Student: The target is bacterial 7,8-dihydroneopterin aldolase, with this sequence: MHYRLKNIEVPAYIGVYESEKGLAQTLLINVDFFFDANKAALSDALEDTIDYSEIEALVRKVCLREHFQLLEKLHQVLIAAIEESFPQISELSVSLEKFPFESGSIILK

The starting antibody Fv is: VH: QVQLQESGPGLVEPSGTLSLTCAVSGGSSVSNYSWTWVRQTPGTGLEWIGEISSSGSTNYNPSLKSRVTISVDKSKNQFSLKLSSVIAADTAAYYCARAKFQYSPIDYWGQGTLVTVSS VL: DIQMTQSPSSLSASVGDRVSITCRASQNVYDEVNWYQQKPGKAPKLLINAASKLQSGVPSRVSGSGSGTDFTLTISSLQSEDFATYYCQQDLRLPLTFGQGTKVEIK

Predicted complex (target, then binder):
Amino acid sequence: MHYRLKNIEVPAYIGVYESEKGLAQTLLINVDFFFDANKAALSDALEDTIDYSEIEALVRKVCLREHFQLLEKLHQVLIAAIEESFPQISELSVSLEKFPFESGSIILK
Amino acid sequence: QVQLQESGPGLVEPSGTLSLTCAVSGGSSVSNYSWTWVRQTPGTGLEWIGEISSSGSTNYNPSLKSRVTISVDKSKNQFSLKLSSVIAADTAAYYCARAKFQYSPIDYWGQGTLVTVSS
Amino acid sequence: DIQMTQSPSSLSASVGDRVSITCRASQNVYDEVNWYQQKPGKAPKLLINAASKLQSGVPSRVSGSGSGTDFTLTISSLQSEDFATYYCQQDLRLPLTFGQGTKVEIK
């Protein structure tokens, strides 16, 4: 089955400007992945499925624990962290949306 | 349900190496999750020692990092702690524990084992 | 290091009492605070993660609140099994750090 954690609002330390250091900015993050849910569908047991709240918790930890200058670096670190912590998922895709403008945004996918 | 059991010598001489092993059973594999050591004394309370990820990435308490090694033995479903150059202040109850990932809540704890450093 | 400071260090209470334990972080930890219960001779047990999320099997009389630097664990009506030592812990930054503990004793 394919899963999407959609529009997770995450505070992150991100950006190249000195004014951005020490201040978290809210990003919108989407996480898409495949998980073989056959066992969970048969058992109806929580322990047989992927706990998507733990994926959200990990994303939050990565975004808050250090300052990243570039969205590309944060994206790379997020991919690596999720793959390491949740080896049972595949086809992982992460999108990051930052709001550096008064209106509009930039999305890295 | 996951079960964690510490083992190792309960007495270590000063300047020696404290060496503990944690056996993981009950359906959990050391190839998943994050694996943690915490110690406790009546005077200093709970102190996080370090953690190791399923990929072997380690994080250590800076106060101990020059003396601590955490490792995984996947074939035995175990992980271990070595603390070198021990002193009396290293006398504590040592717990092995599990977290879902690094920097996450410690959701299962072993029973704990007392290690005494004395001559 | 982020210092976690609990208050009070100990308290005496009776069954049925409402008690609150506070925990202060030396830096902003957002909601990344956990609470553990420890009974004598036993390992700690996780009660609450992310400031307010109860673990499975934890009775609803136990609750957590707070964000930023100030956090509270509340037991709304103490039961005999609630007499223990409670620890807060931040898991945002290394090293992971615990409060010094709060012992809840029978009055």
């Amino acid at each position: 089955m394919h899963y999407r954690l959609k529009n997770i609002e995450v505070p992150a330390y991100i950006g190249v400007y000195e004014s951005e250091k020490g201040l978290a900015q809210t990003l919108l993050i989407n996480v898409d992945f495949f998980f073989d849910a056959n066992k969970a569908a048969l058992s109806d047991a929580l322990e047989d499925t992927i706990d998507y709240s733990e994926i959200e918790a990990l994303v939050r930890k990565v975004c808050l624990r250090e300052h990243f200058q570039l969205l590309e670096k944060l994206h790379q670190v997020l991919i690596a962290a999720i793959e390491e912590s949740f080896p049972q998922i595949s086809e992982l895709s992460v999108s990051l949306e930052k709001f550096p403008f008064e209106s509009g945004s930039i999305i890295l996918k | 349900q996951v079960q964690l059991q510490e083992s190792g010598p309960g007495l270590v001489e000063p300047s020696g190496t404290l060496s503990l092993t944690c056996a993981v059973s009950g359906g959990s594999s050391v190839s998943n999750y994050s694996w943690t050591w915490v110690r406790q004394t009546p005077g200093t309370g709970l102190e996080w020692i370090g953690e190791i990820s399923s990929s072997g990435s380690t994080n250590y308490n800076p106060s101990l990092k020059s003396r601590v090694t955490i490792s995984v033995d996947k074939s035995k479903n175990q992980f271990s702690l070595k603390l070198s150059s021990v002193i009396a202040a290293d006398t504590a109850a040592y717990y092995c524990a599990r977290a879902k990932f690094q920097y996450s809540p410690i959701d299962y704890w072993g029973q704990g084992t007392l290690v005494t450093v004395s001559s | 290091d982020i210092q976690m400071t609990q208050s009070p260090s100990s308290l005496s209470a009776s069954v049925g009492d409402r008690v609150s334990i506070t925990c202060r972080a030396s830096q902003n930890v957002y909601d990344e605070v956990n609470w553990y219960q420890q009974k004598p001779g036993k390992a700690p047990k996780l009660l609450i993660n992310a400031a307010s999320k109860l673990q499975s099997g934890v009775p609803s009389r136990v609750s957590g609140s707070g964000s930023g630097t100030d956090f509270t664990l509340t037991i709304s009506s103490l039961q005999s099994e609630d007499f223990a030592t409670y620890y807060c812990q931040q898991d945002l930054r290394l090293p992971l750090t615990f409060g010094q503990g709060t012992k809840v004793e029978i009055k």

Tutor: None of these binders has been made or tested, so every structure and binding effect here is a prediction.

Student: What does L:L96F do?

Tutor: It comes out ahead in the prediction and joins the baseline, the best design so far, on which each new mutant is built. Position 96 is in CDR-L3, numbering sequentially along each chain, with H: for heavy, L: for light and no prefix for the target. Neither leucine nor phenylalanine keeps a steady contact with the target here, so the contacts don't explain the gain.

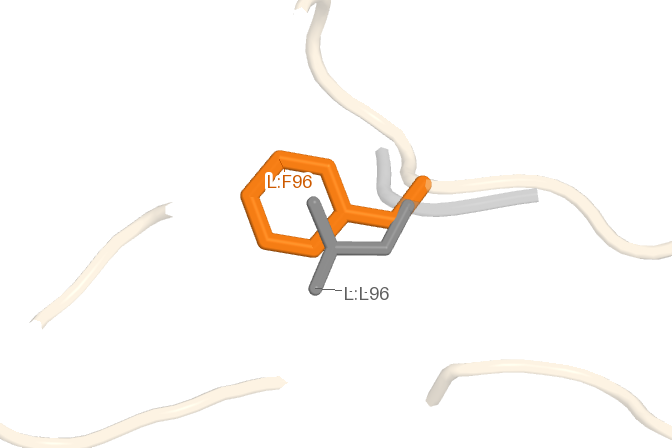
L:L96F, with the old side chain gray and the new one orange; target residues would be blue, but none is close enough to be drawn. These views use one predicted model apiece and draw its polar contacts as dashes; the text follows the consensus of the predictions, so the two can differ.

Student: What about H:S54A, H:Y103V and L:E32L together?

Tutor: Predicted binding is greatly reduced. In CDR-H3, valine keeps the backbone hydrogen bond to Lys61 but loses the way H:Tyr103 lies against Lys61 and Arg65. In CDR-L1, leucine still touches Lys61 but cannot replace the salt bridges from L:Glu32 to Arg60 and Lys61. H:Ala54 reaches Pro87, while hydrogen bonds elsewhere to Glu84, Lys61 and Leu64 disappear. Removing a ring and an acid from this basic helix is plausibly costly, though their effects can't be separated.

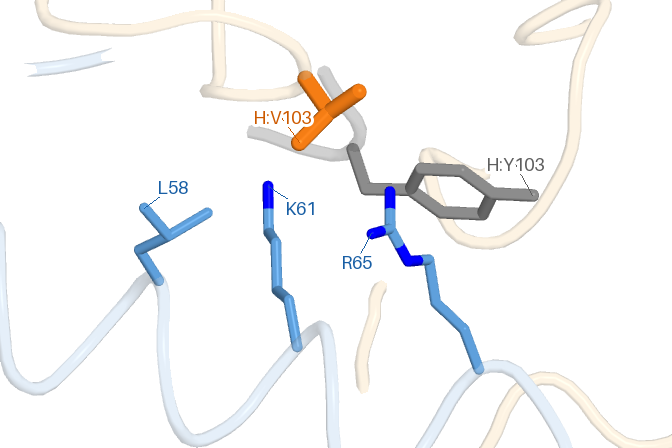
H:Y103V beside target residues Leu58, Lys61 and Arg65.

Student: And H:S53K?

Tutor: It is predicted to impair binding. H:Ser53, in CDR-H2, donates a hydrogen bond to Glu84. Lysine might seem a natural partner for that acid, but it only grazes it, and the backbone of L:Asp91 also loses its bond to Lys61. The short hydroxyl side chain probably suits the spacing better.

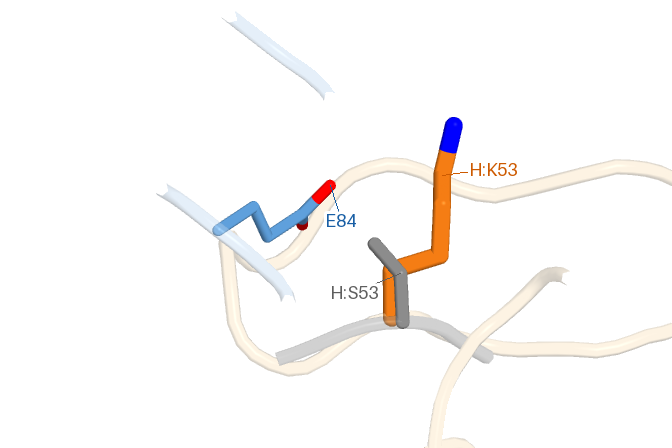
H:S53K near the target's Glu84.

Student: How do H:Y103F, L:D91Y and L:L92W fare?

Tutor: They come out far behind in the prediction, with no reliable placement on the target. In the baseline, H:Tyr103 rests on Lys61 and Arg65, L:Asp91 forms a salt bridge with Lys61, and L:Leu92 touches Leu64. Losing the acid while crowding large rings into CDR-L3 could be responsible, but there are no new contacts to check that against.

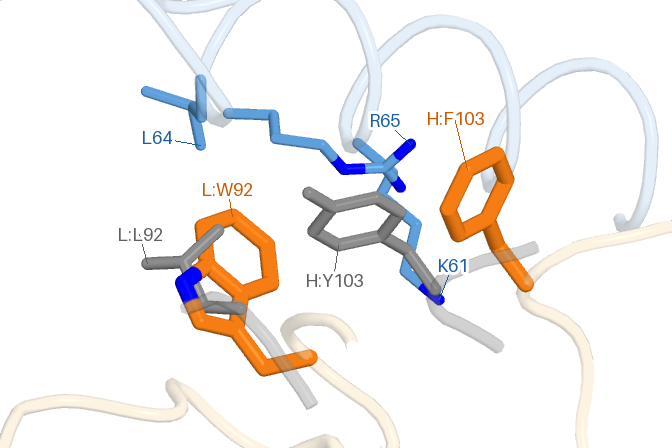
H:Y103F and L:L92W with target residues Lys61, Leu64 and Arg65.

Student: What happens with H:Q102W?

Tutor: It is expected to reduce affinity. The CDR-H3 glutamine only brushes Arg65, whereas tryptophan lies against Glu84 and hydrogen bonds to it. However, the pose shifts: H:Phe101 leaves Ala57, and the backbone bonds from H:Ser55 to Glu84 and L:Asp91 to Lys61 are lost. Fitting the big ring seems to cost more than it brings.

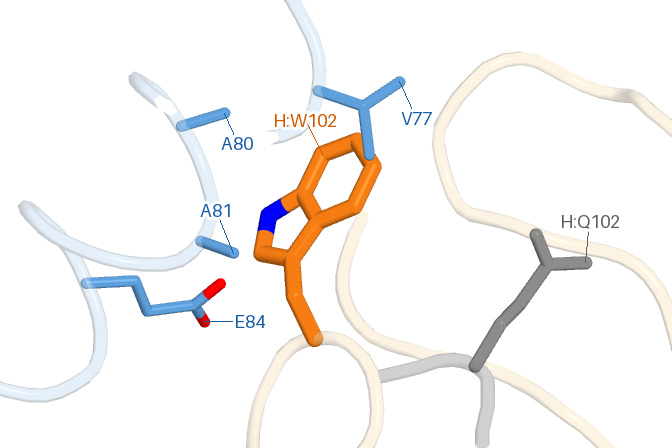
H:Q102W near target residues Val77, Ala80, Ala81 and Glu84, with the old binder laid onto the new pose.

Student: Suppose we combine H:F101M, L:Y30F and L:L92I.

Tutor: Predicted binding is reduced. Methionine in CDR-H3 keeps the contact with Leu58 but trades Ala57 for Ser85. L:Phe30 touches Pro11, Tyr13, Ala24 and Leu64, yet lacks the hydroxyl that bonded to Tyr13. L:Ile92 keeps Leu64 and adds Lys61. The wider nonpolar contact brings no net benefit, and no single mutation can be blamed.

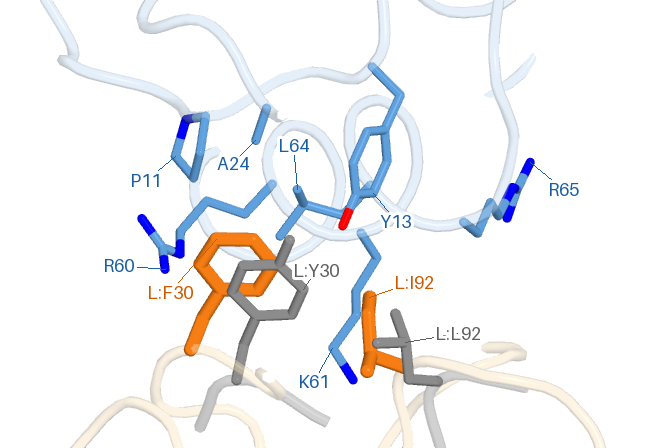
L:Y30F and L:L92I among target residues including Pro11, Tyr13, Lys61 and Leu64.

Student: What does H:S53G do?

Tutor: It comes out behind in the prediction. Glycine has no hydroxyl to offer Glu84 and hardly reaches it. With both lysine and glycine losing the same hydrogen bond, that bond probably matters in this baseline.

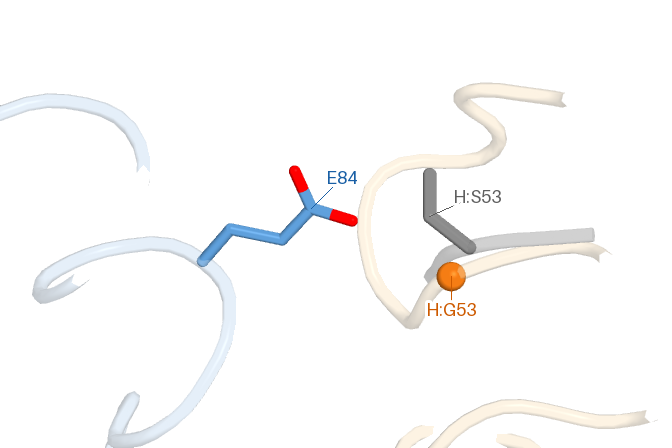
H:S53G beside the target's Glu84.

Student: And H:S55T, in the same loop?

Tutor: Predicted binding is essentially unchanged, so the baseline keeps serine. Threonine preserves the backbone and side-chain hydrogen bonds to Glu84 and also nestles against it. Its extra methyl group appears to be tolerated without adding much.

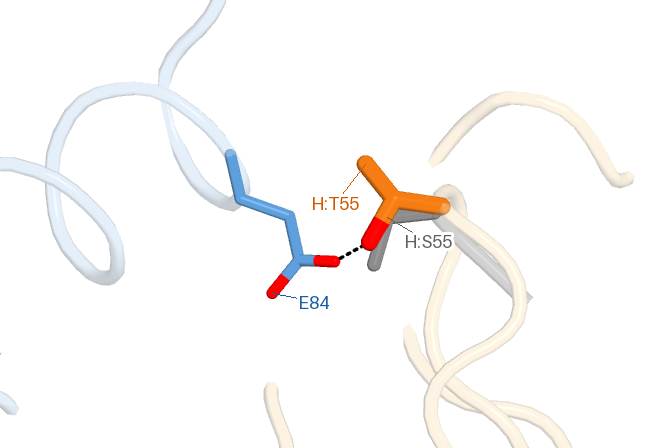
H:S55T next to the target's Glu84.

Student: What about H:S54R, H:S55K and H:K100R?

Tutor: The combination is predicted to impair binding. H:Arg54 bonds to the backbone of Ser85 and touches Pro87, but H:Lys55 merely leans on Glu84 and Pro87, without serine's hydrogen bonds. In CDR-H3, H:Arg100 keeps the salt bridge with Glu54 and loses contact with Phe86. Neither new charge in CDR-H2 pairs with Glu84, which suggests that simply being near an acid is not enough.

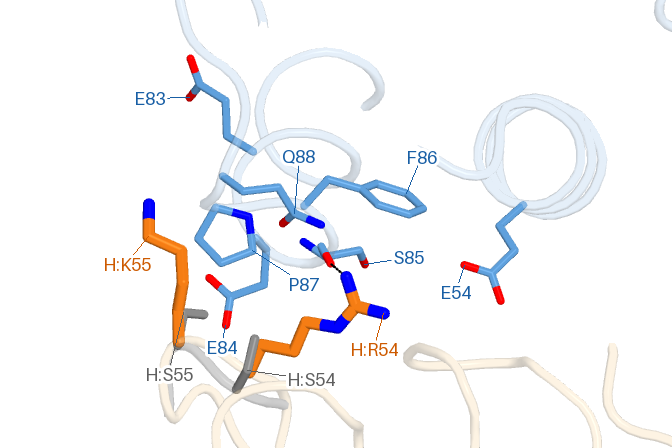
H:S54R and H:S55K near target residues including Glu84, Ser85 and Pro87, with the old binder laid onto the new pose.

Student: How does H:S53G do alongside L:Y30S and L:L92M?

Tutor: This mutant is expected to reduce affinity sharply, and its position on the target is uncertain. Glycine at H:53 was already unfavorable alone. The light-chain mutations also alter L:Tyr30 and L:Leu92, which both cover Leu64. Serine is probably too small for that job, though its share of the loss is unknown.

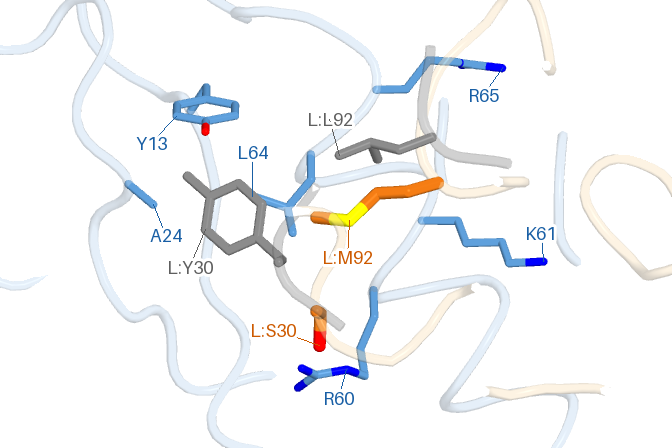
L:L92M and L:Y30S with target residues including Tyr13, Lys61 and Leu64.

Student: What is the effect of L:L92P?

Tutor: Predicted binding is reduced. Proline still touches Leu64 and gains backbone hydrogen bonding to Arg65, which also forms a salt bridge with H:Glu51. Meanwhile L:Tyr30 loses its bond to Tyr13, and L:Asp91 its backbone bond to Lys61. Proline's rigid ring may strain the loop, but the contacts alone don't settle it.

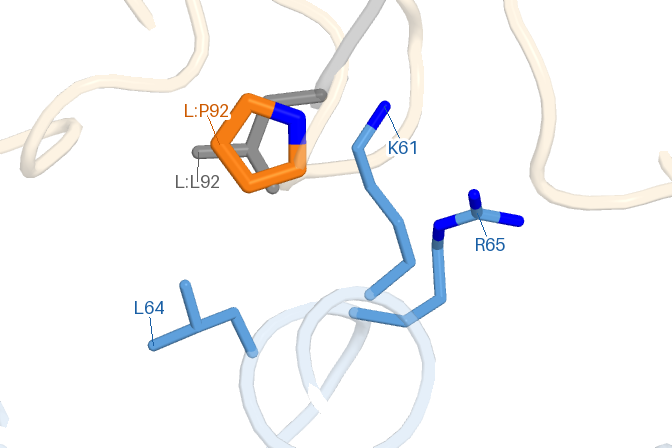
L:L92P beside target residues Lys61, Leu64 and Arg65.

Student: And L:Y30L?

Tutor: It comes out behind in the prediction. Leucine maintains the CDR-L1 contact with Leu64 but cannot hydrogen bond to Tyr13, and nearby L:Glu32 no longer lies snugly against Lys61. A short, branched side chain may fill this patch less well than the ring.

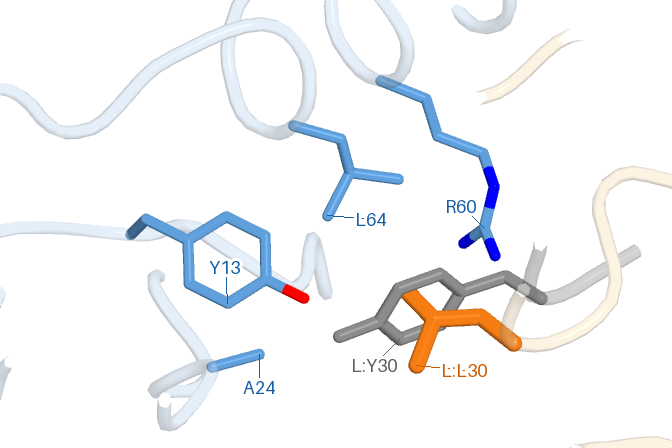
L:Y30L near target residues Tyr13, Ala24, Arg60 and Leu64.

Student: What about L:Y30R?

Tutor: That is predicted to impair binding severely, and no dependable pose emerges. Arginine would put a positive charge where tyrosine met Leu64 and Tyr13, close to Arg60. Repulsion and a poor match to the nonpolar surface are reasonable guesses.

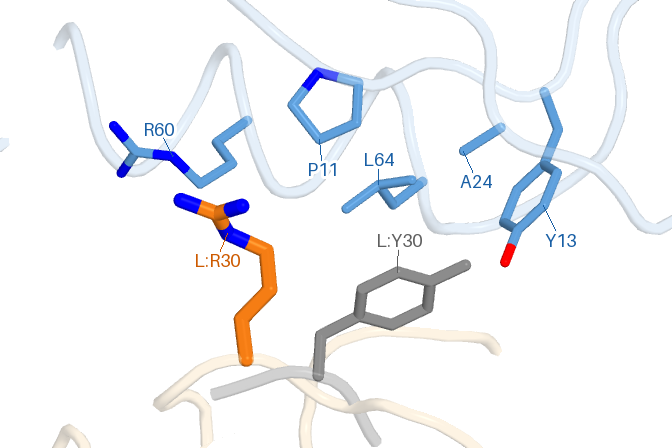
L:Y30R with target residues including Tyr13, Arg60 and Leu64.

Student: How does H:F101V fare?

Tutor: It falls far behind in the prediction. Phenylalanine rests on Ala57 and Leu58, whereas valine meets Glu54, Ser85 and Phe86 in a shifted pose. H:Lys100 gains a salt bridge with Asp51, but H:Ser55 loses its backbone bond to Glu84. Valine may be too short to fill this position without moving the binder.

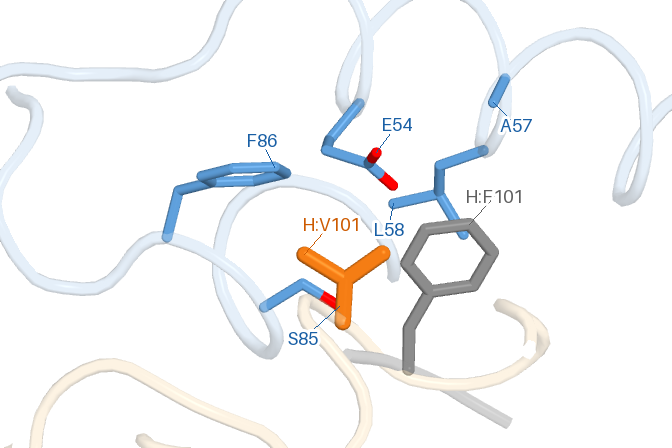
H:F101V among target residues Glu54, Ala57, Leu58, Ser85 and Phe86.

Student: What does L:Y30M do?

Tutor: Predicted binding is about the same, and tyrosine stays. Methionine gives up the hydrogen bond to Tyr13 but touches Pro11 as well as Leu64, so that bond looks replaceable. Taken with leucine and arginine, this suggests the position suits an uncharged side chain with good reach.

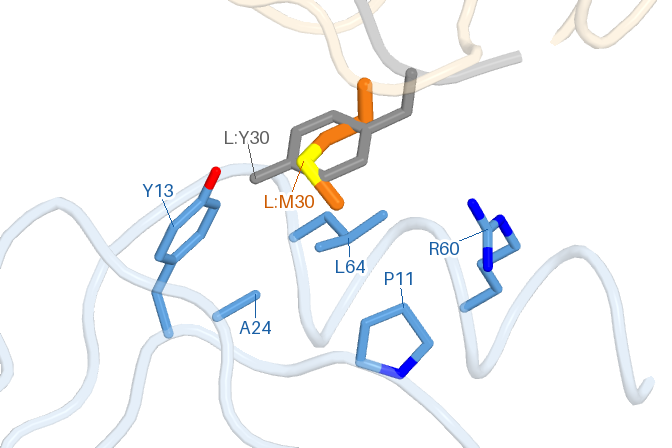
L:Y30M near target residues including Pro11, Tyr13 and Leu64.

Student: And H:S54R with H:F101L and L:E32L?

Tutor: Predicted binding is greatly reduced, with no trustworthy pose. The mutant replaces the ring on Ala57 and Leu58, enlarges a serine at the fringe of Glu84, and removes the acid paired with Arg60 and Lys61. Both mutants containing L:E32L fare very poorly, which casts suspicion on it, though neither isolates it.

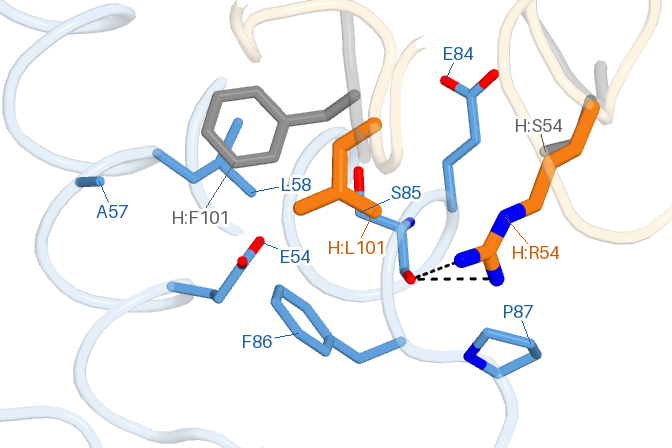
H:F101L and H:S54R with target residues including Ala57, Leu58, Glu84 and Pro87.

Student: What about L:D31E, L:L92I and L:L94Y?

Tutor: Together they are expected to enhance affinity, and all three enter the baseline. In CDR-L3, L:Leu94 had no steady contact, while tyrosine lies against Arg65 and hydrogen bonds to it. L:Ile92 keeps Leu64 and adds a backbone bond to Arg65. These gains may outweigh the losses: L:Glu31 drops aspartate's salt bridge with Arg60, L:Tyr30 its bond to Tyr13, and L:Asp91 its backbone bond to Lys61. H:Phe101 also moves from Ala57 toward Glu54, Ser85 and Phe86. The credit belongs to the set as a whole.

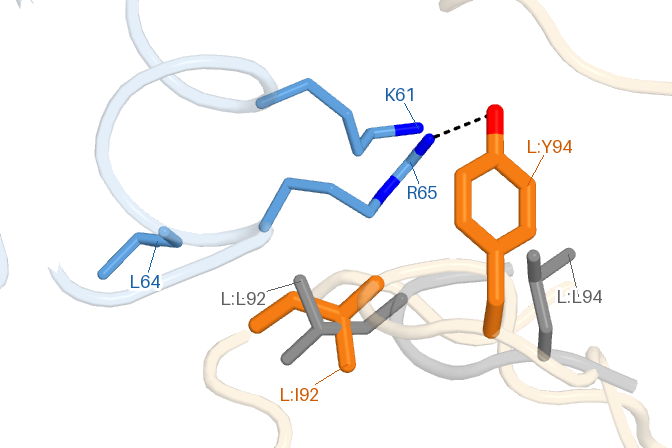
L:L92I and L:L94Y beside target residues Lys61, Leu64 and Arg65.

Student: What happens with H:F101K?

Tutor: Predicted binding is improved, and the lysine is kept. Phenylalanine was touching Glu54, Leu58, Ser85 and Phe86; lysine lies along Glu84 and Ser85. H:Ser53 and H:Ser54 lose their hydrogen bonds to Glu84, but L:Lys53 in CDR-L2 gains a salt bridge with Glu54, L:Tyr30 reaches Arg60, and L:Ile92 meets Lys61. Lysine has the length valine lacked and may suit these acidic surroundings, although it forms no salt bridge itself. The gain could come from the rearranged contacts and may depend on this baseline.

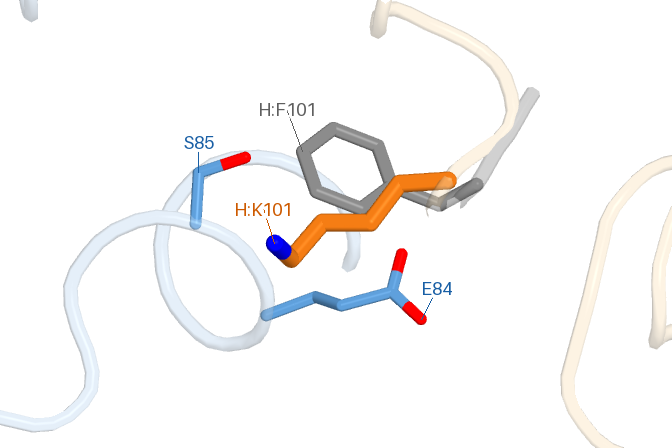
H:F101K near target residues Glu84 and Ser85, with the old binder laid onto the new pose.

Student: Which design is best overall?

Tutor: That last one, carrying L:D31E, L:L92I, L:L94Y, L:L96F and H:F101K. It comes out far ahead of the start in the prediction, with a confidently modelled interface. Its sequence is: VH: QVQLQESGPGLVEPSGTLSLTCAVSGGSSVSNYSWTWVRQTPGTGLEWIGEISSSGSTNYNPSLKSRVTISVDKSKNQFSLKLSSVIAADTAAYYCARAKKQYSPIDYWGQGTLVTVSS VL: DIQMTQSPSSLSASVGDRVSITCRASQNVYEEVNWYQQKPGKAPKLLINAASKLQSGVPSRVSGSGSGTDFTLTISSLQSEDFATYYCQQDIRYPFTFGQGTKVEIK

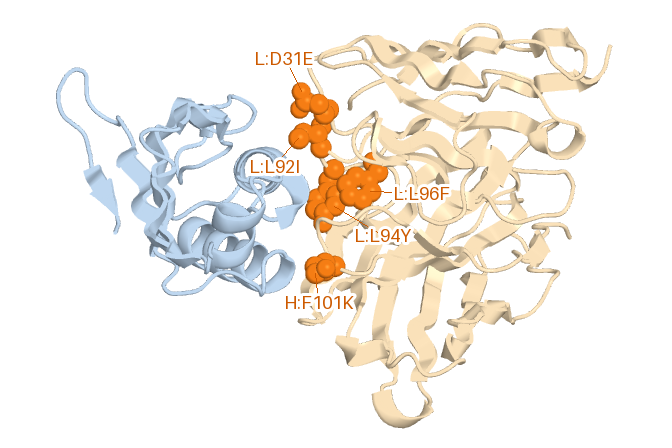
The whole final complex, with the target pale blue, the binder pale orange and side chains that differ from the start as orange spheres.

Student: So what does this target want from a binder?

Tutor: The predictions favor a close grip on the helix bearing Lys61, Leu64 and Arg65. Lys61 takes acidic partners, L:Glu32 and L:Asp91. Leu64 takes nonpolar cover from L:Ile92 and a long, uncharged residue at L:30. Arg65 is flanked by aromatic side chains, L:Tyr94, L:Phe96 and H:Tyr103, with backbone hydrogen bonds from both CDR3 loops. H:Tyr103 also spreads across Leu58, Lys61, Val62, Val77 and Ala81. At the acidic edge, lysines fit at H:101, by Glu84, and at L:53, opposite Glu54. Small hydroxyl side chains in CDR-H2 are favored while that loop bonds to Glu84, though the final design does without those bonds.

The predictions argue against arginine or leucine at L:30, proline at L:92, valine at H:101 and tryptophan at H:102. Less certainly, since those mutations came in groups, they argue against removing the acids around Lys61 or the ring at H:103. A new contact is worth judging by what it displaces across the rest of the interface.